Student: The target is bacterial 3-hydroxyanthranilate 3,4-dioxygenase: MRVINFRKKFDQFDELWSPRIIAQMNDNDFKLVRIKGEFEWHSHSDTDEVFIVLDGQLVLEMRAGAVTIGSGEMFVVSAGVEHRPVAEEECRLLLIEKQGTSNTGDQPGAGKGKVGIPA

The starting nanobody, numbered sequentially along the chain, is: DVQLVESGGGLVQPGGSLRLSCAASGRNSRLYVSGWFRQAPGKEREFVVAIYRGGSASDAVSLEGRFTISRDNAKNTVYLQINSLRPEDTAVYYCASVRRVKTVIFEDEGNYDYWGQGTLVTVSS

Modelled complex:
Amino acid sequence: MRVINFRKKFDQFDELWSPRIIAQMNDNDFKLVRIKGEFEWHSHSDTDEVFIVLDGQLVLEMRAGAVTIGSGEMFVVSAGVEHRPVAEEECRLLLIEKQGTSNTGDQPGAGKGKVGIPA
Amino acid sequence: DVQLVESGGGLVQPGGSLRLSCAASGRNSRLYVSGWFRQAPGKEREFVVAIYRGGSASDAVSLEGRFTISRDNAKNTVYLQINSLRPEDTAVYYCASVRRVKTVIFEDEGNYDYWGQGTLVTVSS
């Protein structure tokens, strides 16, 4: 067990849309990710997904509208709800979701989803 | 400084189809959300359909499947396709837009920054 410093972990990578698993609790992963631009629409049928904004601003687009999540705020997307993350400027997130959940598929690879890289 | 101008309204027969256009002009070419509302005589204005910037017709949310929306970014124009027209579709149709990426509830007309003047669609009874 050790203290995890988010800034130090972010300093280890520059890649956008490439989650880094920094901790696990029970059957959940804690993932750091840098985002900028628009991701693809997706949903997760078997897990909720927690978005915590550590720096910047996230907009989560959903079918009936969008929500803005600023630094120090969080939002929980329920299982099965389609969403698309959007950030006009780089945004740093902490994600919490069930282990093995892909953002759209396996890592590494352009156009395929990523589960996360242990950090 | 963005102006929205609707066109394509007119008289149509029940069961027909109509395509409305909403041309955006001015210095702003990056509208975050584009949508359509309508107001029938004696009724409150109601949401019809909306689409995110960069979204496709399959990503749009609409009042009914008879309403589809598309965008031609090169022309700064948004289209509303109305199929299987019914007399109750008679209304003034307004296009509306949200300028910036922000919190928005598509059905809440108070979230929209710019509005067109409207175009009348009349479906014969």

Tutor: All structures and binding effects here are computed, not measured.

Student: Does the first candidate, the binder's Tyr32 to Ile, bind better than the starting design?

Tutor: No, it is predicted to be a poorer binder. Tyr32, in CDR1, rests against the target's Glu61 and hydrogen-bonds to it. Isoleucine cannot make that bond, and the candidate has no reliable placement on the target.

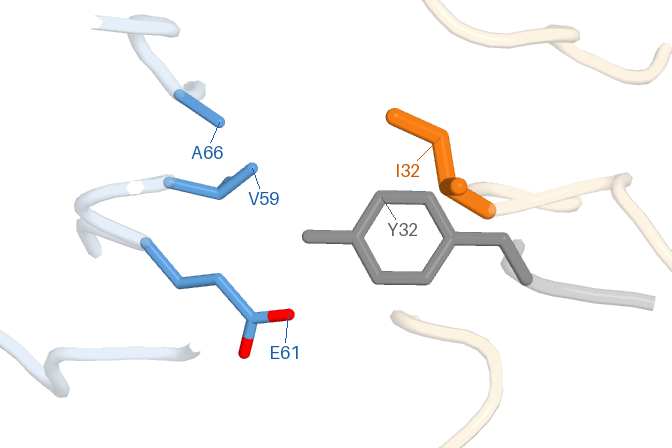
Tyr32 to Ile, with the old side chain gray, the new one orange, and target Val59, Glu61 and Ala66 blue. Dashes in these pictures mark polar contacts in a single prediction; only those that persist from model to model count as bonds in the text.

Student: Does Tyr52 to Lys reduce affinity?

Tutor: Yes, predicted affinity falls sharply. Tyr52, in CDR2, lies against the target's Trp41, Glu61 and Gly65 and hydrogen-bonds to the backbone of Met62, Gly65 and Ala66. Lysine leaves the binding position uncertain, probably because a flexible chain cannot replace the flat ring.

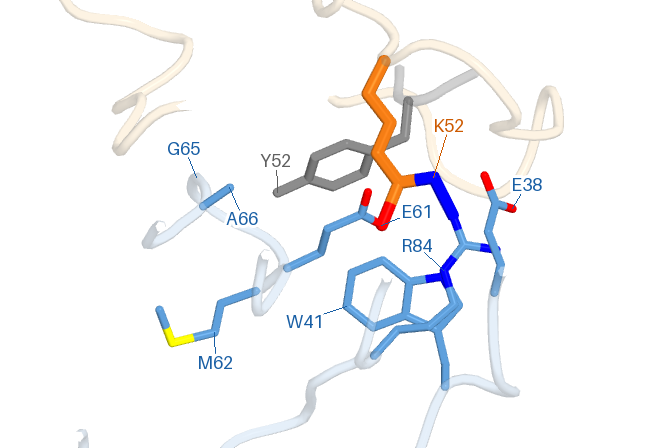
Tyr52 to Lys near target Trp41, Glu61, Met62, Gly65 and Ala66.

Student: Verdict on Val104 to Tyr?

Tutor: Strongly detrimental, as modelled. Val104, in CDR3, touches the target's Ala66, and their backbones hydrogen-bond. No dependable complex emerges with tyrosine, whose bulk may obstruct that close approach.

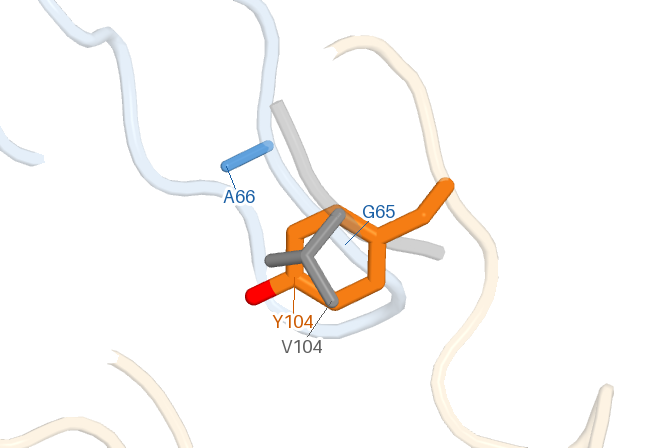
Val104 to Tyr near target Gly65 and Ala66.

Student: Should Tyr32 to Asn be avoided?

Tutor: Yes, predicted binding drops steeply, and the placement is unreliable. Asparagine can hydrogen-bond, but is probably too short to meet the target's Glu61 as tyrosine does.

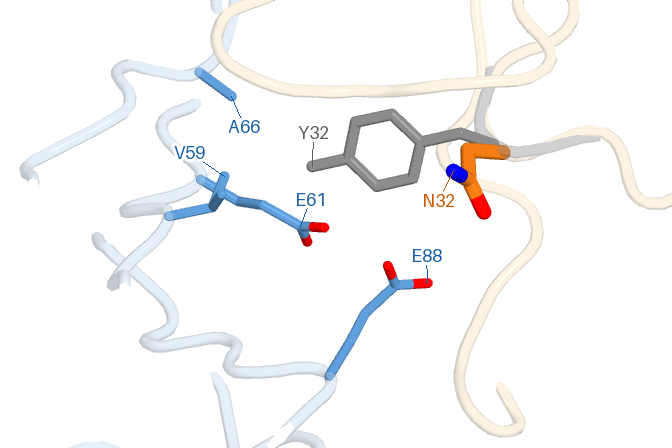
Tyr32 to Asn, overlaid on the earlier design's pose, near target Val59 and Glu61.

Student: What is the effect of Tyr52 to Asn?

Tutor: Negative, and heavily so in the prediction, with no convincing fit. A small amide likely cannot both cover the target's Trp41 and reach the backbone around Met62.

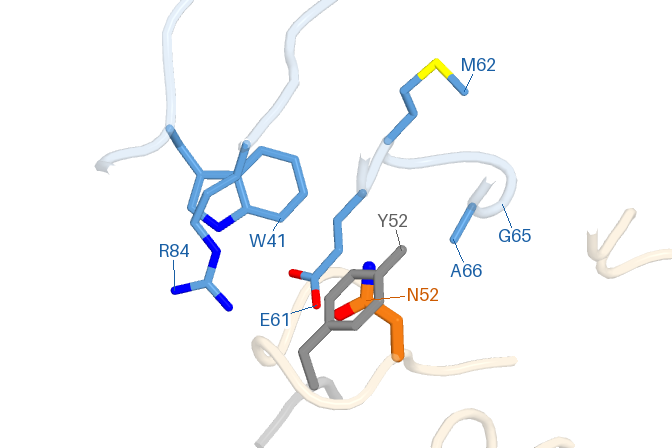
Tyr52 to Asn near target Trp41, Glu61, Met62 and Gly65.

Student: Is the Ser58 to Thr candidate a better binder?

Tutor: Yes, it is predicted to be better. Ser58, in CDR2, only grazes the target's Arg63, whereas threonine packs against it and hydrogen-bonds to its backbone. The added methyl plausibly supplies surface and steadies the hydroxyl. This becomes the best design so far.

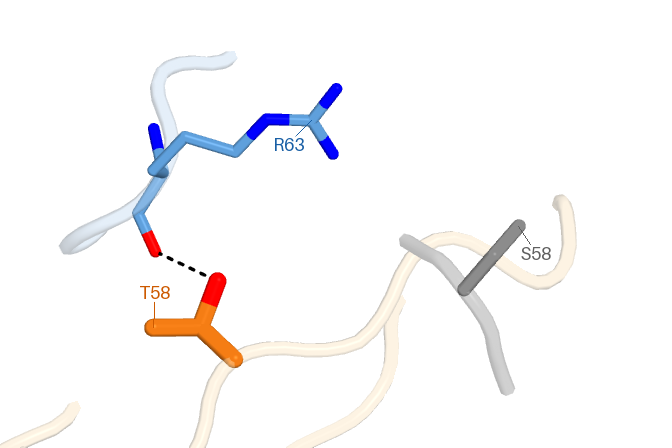
Ser58 to Thr beside target Arg63, with the old binder overlaid on the new pose.

Student: Does Lys102 to Val reduce that design's affinity?

Tutor: Yes, computed affinity falls. Lys102, in CDR3, brushes the target's Val59, Ala66 and Thr68; valine brushes just the last two. The binder's Gly54 backbone gains a hydrogen bond to target Arg84, so the contacts don't readily explain the decline.

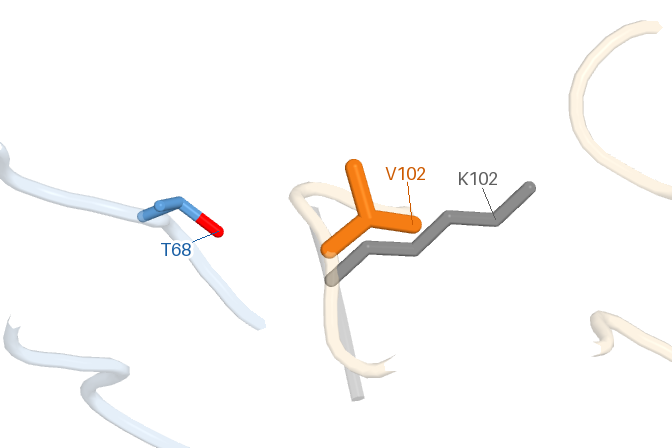
Lys102 to Val beside target Thr68.

Student: Verdict on Phe106 to Trp?

Tutor: Detrimental, by prediction. Both rings sit against the target's Ala64 and Gly65, and the CDR3 backbone keeps its bond to Ala64, but tryptophan loses the packing on Arg63. CDR2 gains hydrogen bonds to target Trp41 and Arg63, while the binder's Val101 leaves target Glu88 and its Thr103 loses bonds to target Thr68. The larger ring may shift how the binder sits.

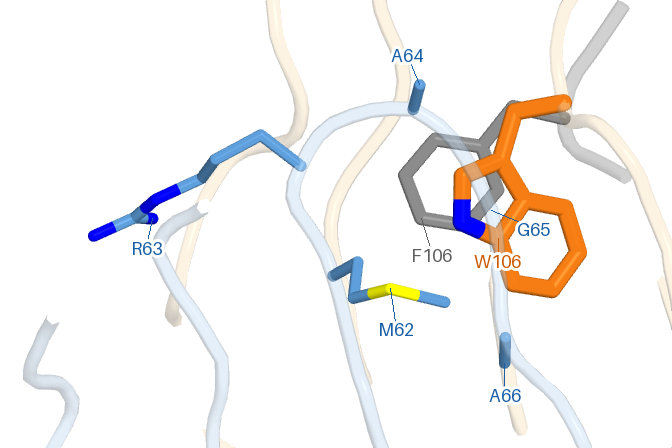
Phe106 to Trp near target Arg63, Ala64 and Gly65.

Student: Should Tyr52 to Arg be avoided?

Tutor: Yes, modelled binding plunges, with no trustworthy placement. Arginine could in principle pair with the target's Glu61, but apparently cannot reproduce tyrosine's packing and backbone bonds.

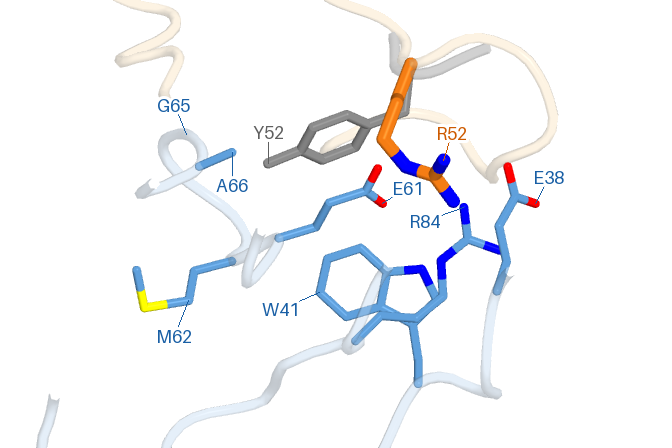
Tyr52 to Arg, overlaid on the earlier design's pose, near target Trp41, Glu61 and Met62.

Student: And the effect of Lys102 to Thr?

Tutor: Neutral, as predicted. Threonine keeps the same light touch on the target's Val59, Ala66 and Thr68, so the positive charge seems dispensable. The best design so far keeps its lysine.

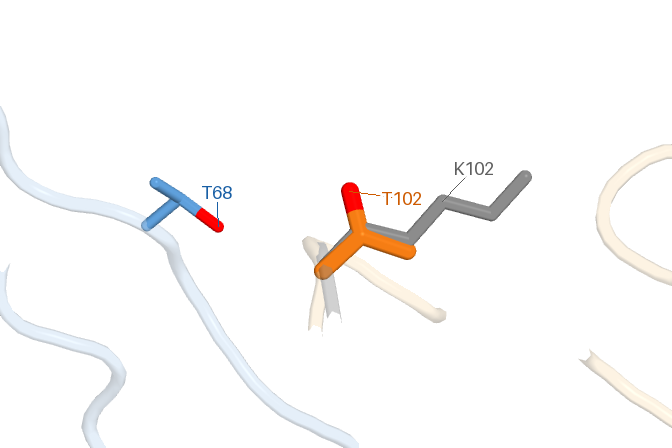
Lys102 to Thr beside target Thr68.

Student: Does Tyr52 to Pro make a better binder?

Tutor: No, a far poorer one is predicted, and its position is unresolved. Proline offers no hydroxyl for the target's Met62 and Gly65 backbone, and may also distort CDR2.

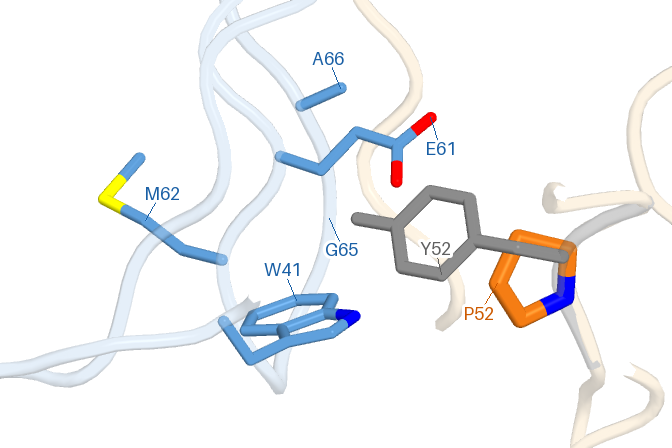
Tyr52 to Pro, overlaid on the earlier design's pose, near target Trp41, Met62 and Gly65.

Student: Does Ile105 to Thr reduce affinity?

Tutor: No, it raises predicted affinity. Ile105, in CDR3, skims the target's Ala64, and threonine skims Gly65 too. Elsewhere, the binder's Tyr32 gains packing on target Val59, and its Ser56 and Ala57 gain hydrogen bonds to target Trp41 and Arg63, respectively. Binder Val101 loses target Glu88, and binder Thr103 loses bonds to target Thr68. A smaller polar residue may suit this edge, though similar shifts accompanied tryptophan at 106, so they don't explain the gain alone. The best design so far now carries Thr58 and Thr105.

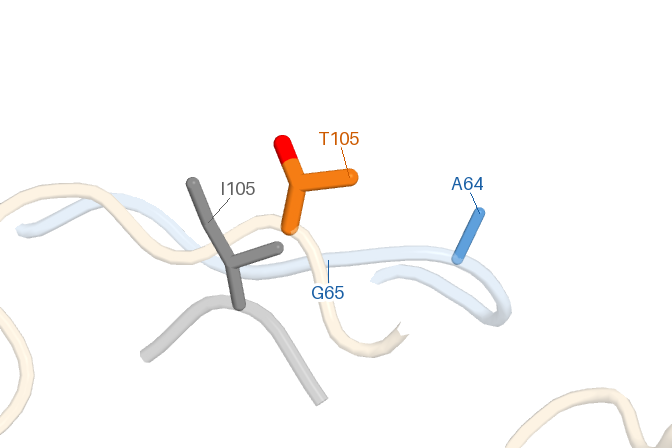
Ile105 to Thr near target Ala64 and Gly65.

Student: Verdict on Tyr52 to His?

Tutor: Severely detrimental in the model, with no credible arrangement. Tyrosine here packs against the target's Trp41, Glu61 and Ala66. Histidine is aromatic and polar too, but probably too short to keep both that packing and the backbone bonds.

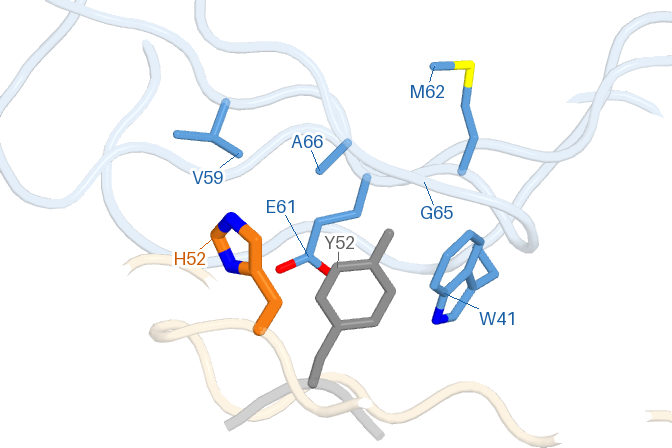
Tyr52 to His near target Trp41, Glu61, Met62, Gly65 and Ala66.

Student: Should Lys102 to Leu be avoided?

Tutor: Yes, binding is expected to drop. Lys102 now pairs its backbone with that of the target's Thr68, and leucine keeps the bond, so contacts don't account for this. Since valine also loses ground and threonine doesn't, the position may prefer a polar side chain.

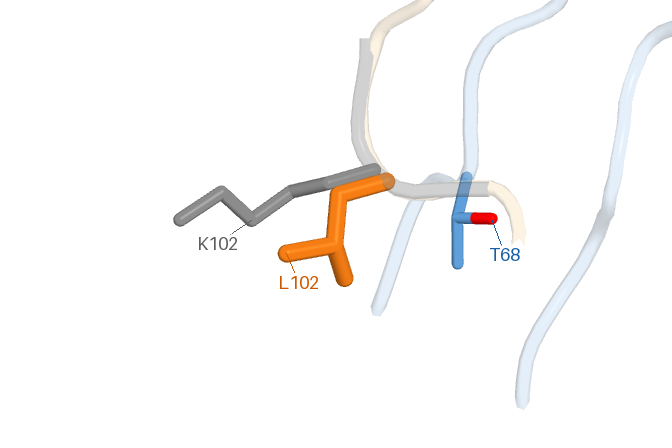
Lys102 to Leu beside target Thr68.

Student: How does Thr105 to Pro affect binding?

Tutor: Negatively, by computation. Proline lightly touches the target's Ala66 as well as Ala64 and Gly65. The binder's Tyr52 and Thr103 regain hydrogen bonds to target Ala66 and Thr68, respectively, but its Tyr32 loses target Val59 and its Ser56 loses target Trp41. A stiffer loop may force an unfavorable trade, so Thr105 stays.

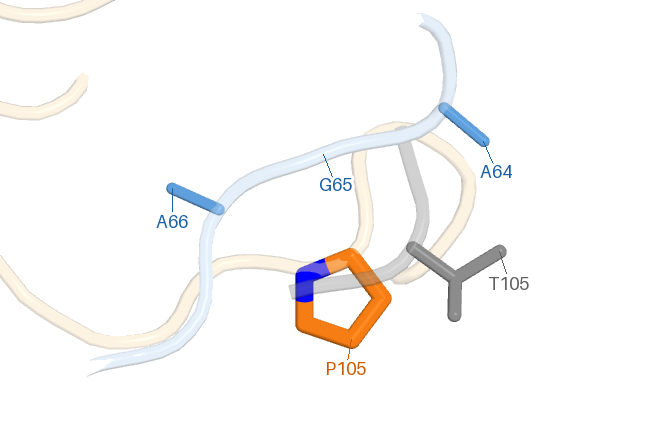
Thr105 to Pro near target Ala64, Gly65 and Ala66.

Student: Does Val104 to Lys beat the best design so far?

Tutor: No, it is predicted to bind far more poorly. The backbone bond to the target's Ala66 survives, but the binder's Phe106 comes off target Arg63. Together with the tyrosine result, this suggests the position needs a compact side chain.

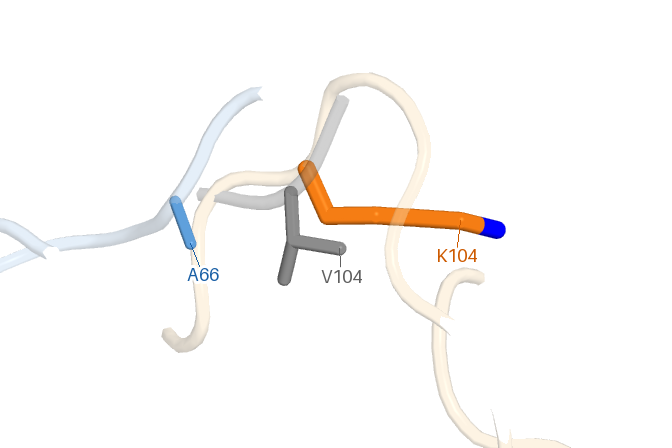
Val104 to Lys beside target Ala66.

Student: Does Tyr52 to Gly reduce affinity?

Tutor: Yes, drastically in the prediction, and no reliable complex remains. Glycine removes both the ring that meets the target's Trp41 and the hydroxyl suited to the nearby backbone.

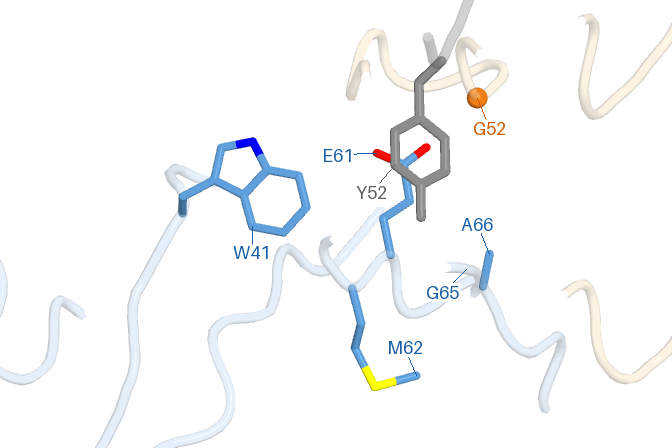
Tyr52 to Gly near target Trp41, Glu61, Met62, Gly65 and Ala66.

Student: Which design is best overall?

Tutor: The one combining Ser58 to Thr and Ile105 to Thr. It is predicted to bind far better than the start, though its modelled interface is only moderately certain. Its sequence is: DVQLVESGGGLVQPGGSLRLSCAASGRNSRLYVSGWFRQAPGKEREFVVAIYRGGSATDAVSLEGRFTISRDNAKNTVYLQINSLRPEDTAVYYCASVRRVKTVTFEDEGNYDYWGQGTLVTVSS

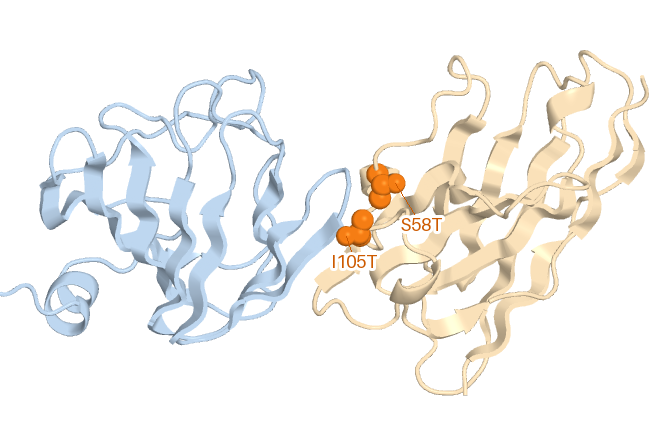
The final complex, with the target pale blue, the binder pale orange, and the changed side chains at 58 and 105 as orange spheres.

Student: What does this target want from a binder?

Tutor: The predictions favor a binder that grips the target's strands and turn from Val59 to Thr68, plus Trp41, largely through packing and backbone hydrogen bonds. On the binder, they favor tyrosine at 32 and especially 52, where a ring and a far-reaching hydroxyl seem to work together around target Glu61. In CDR3, the backbones of Val101, Lys102, Val104 and Phe106 bond to target Thr68, Ala66 and Ala64, with compact valine preferred at 104 and phenylalanine at 106. In CDR2, Ser56 holds target Trp41, while Ala57 and Asp59 hold target Arg63.

Small, polar threonine is favored at 58 and 105, although neither is a main contact in the final model. The predictions argue against replacing either tyrosine, against long or bulky residues at 104, and against valine or leucine at 102, proline at 105 and tryptophan at 106.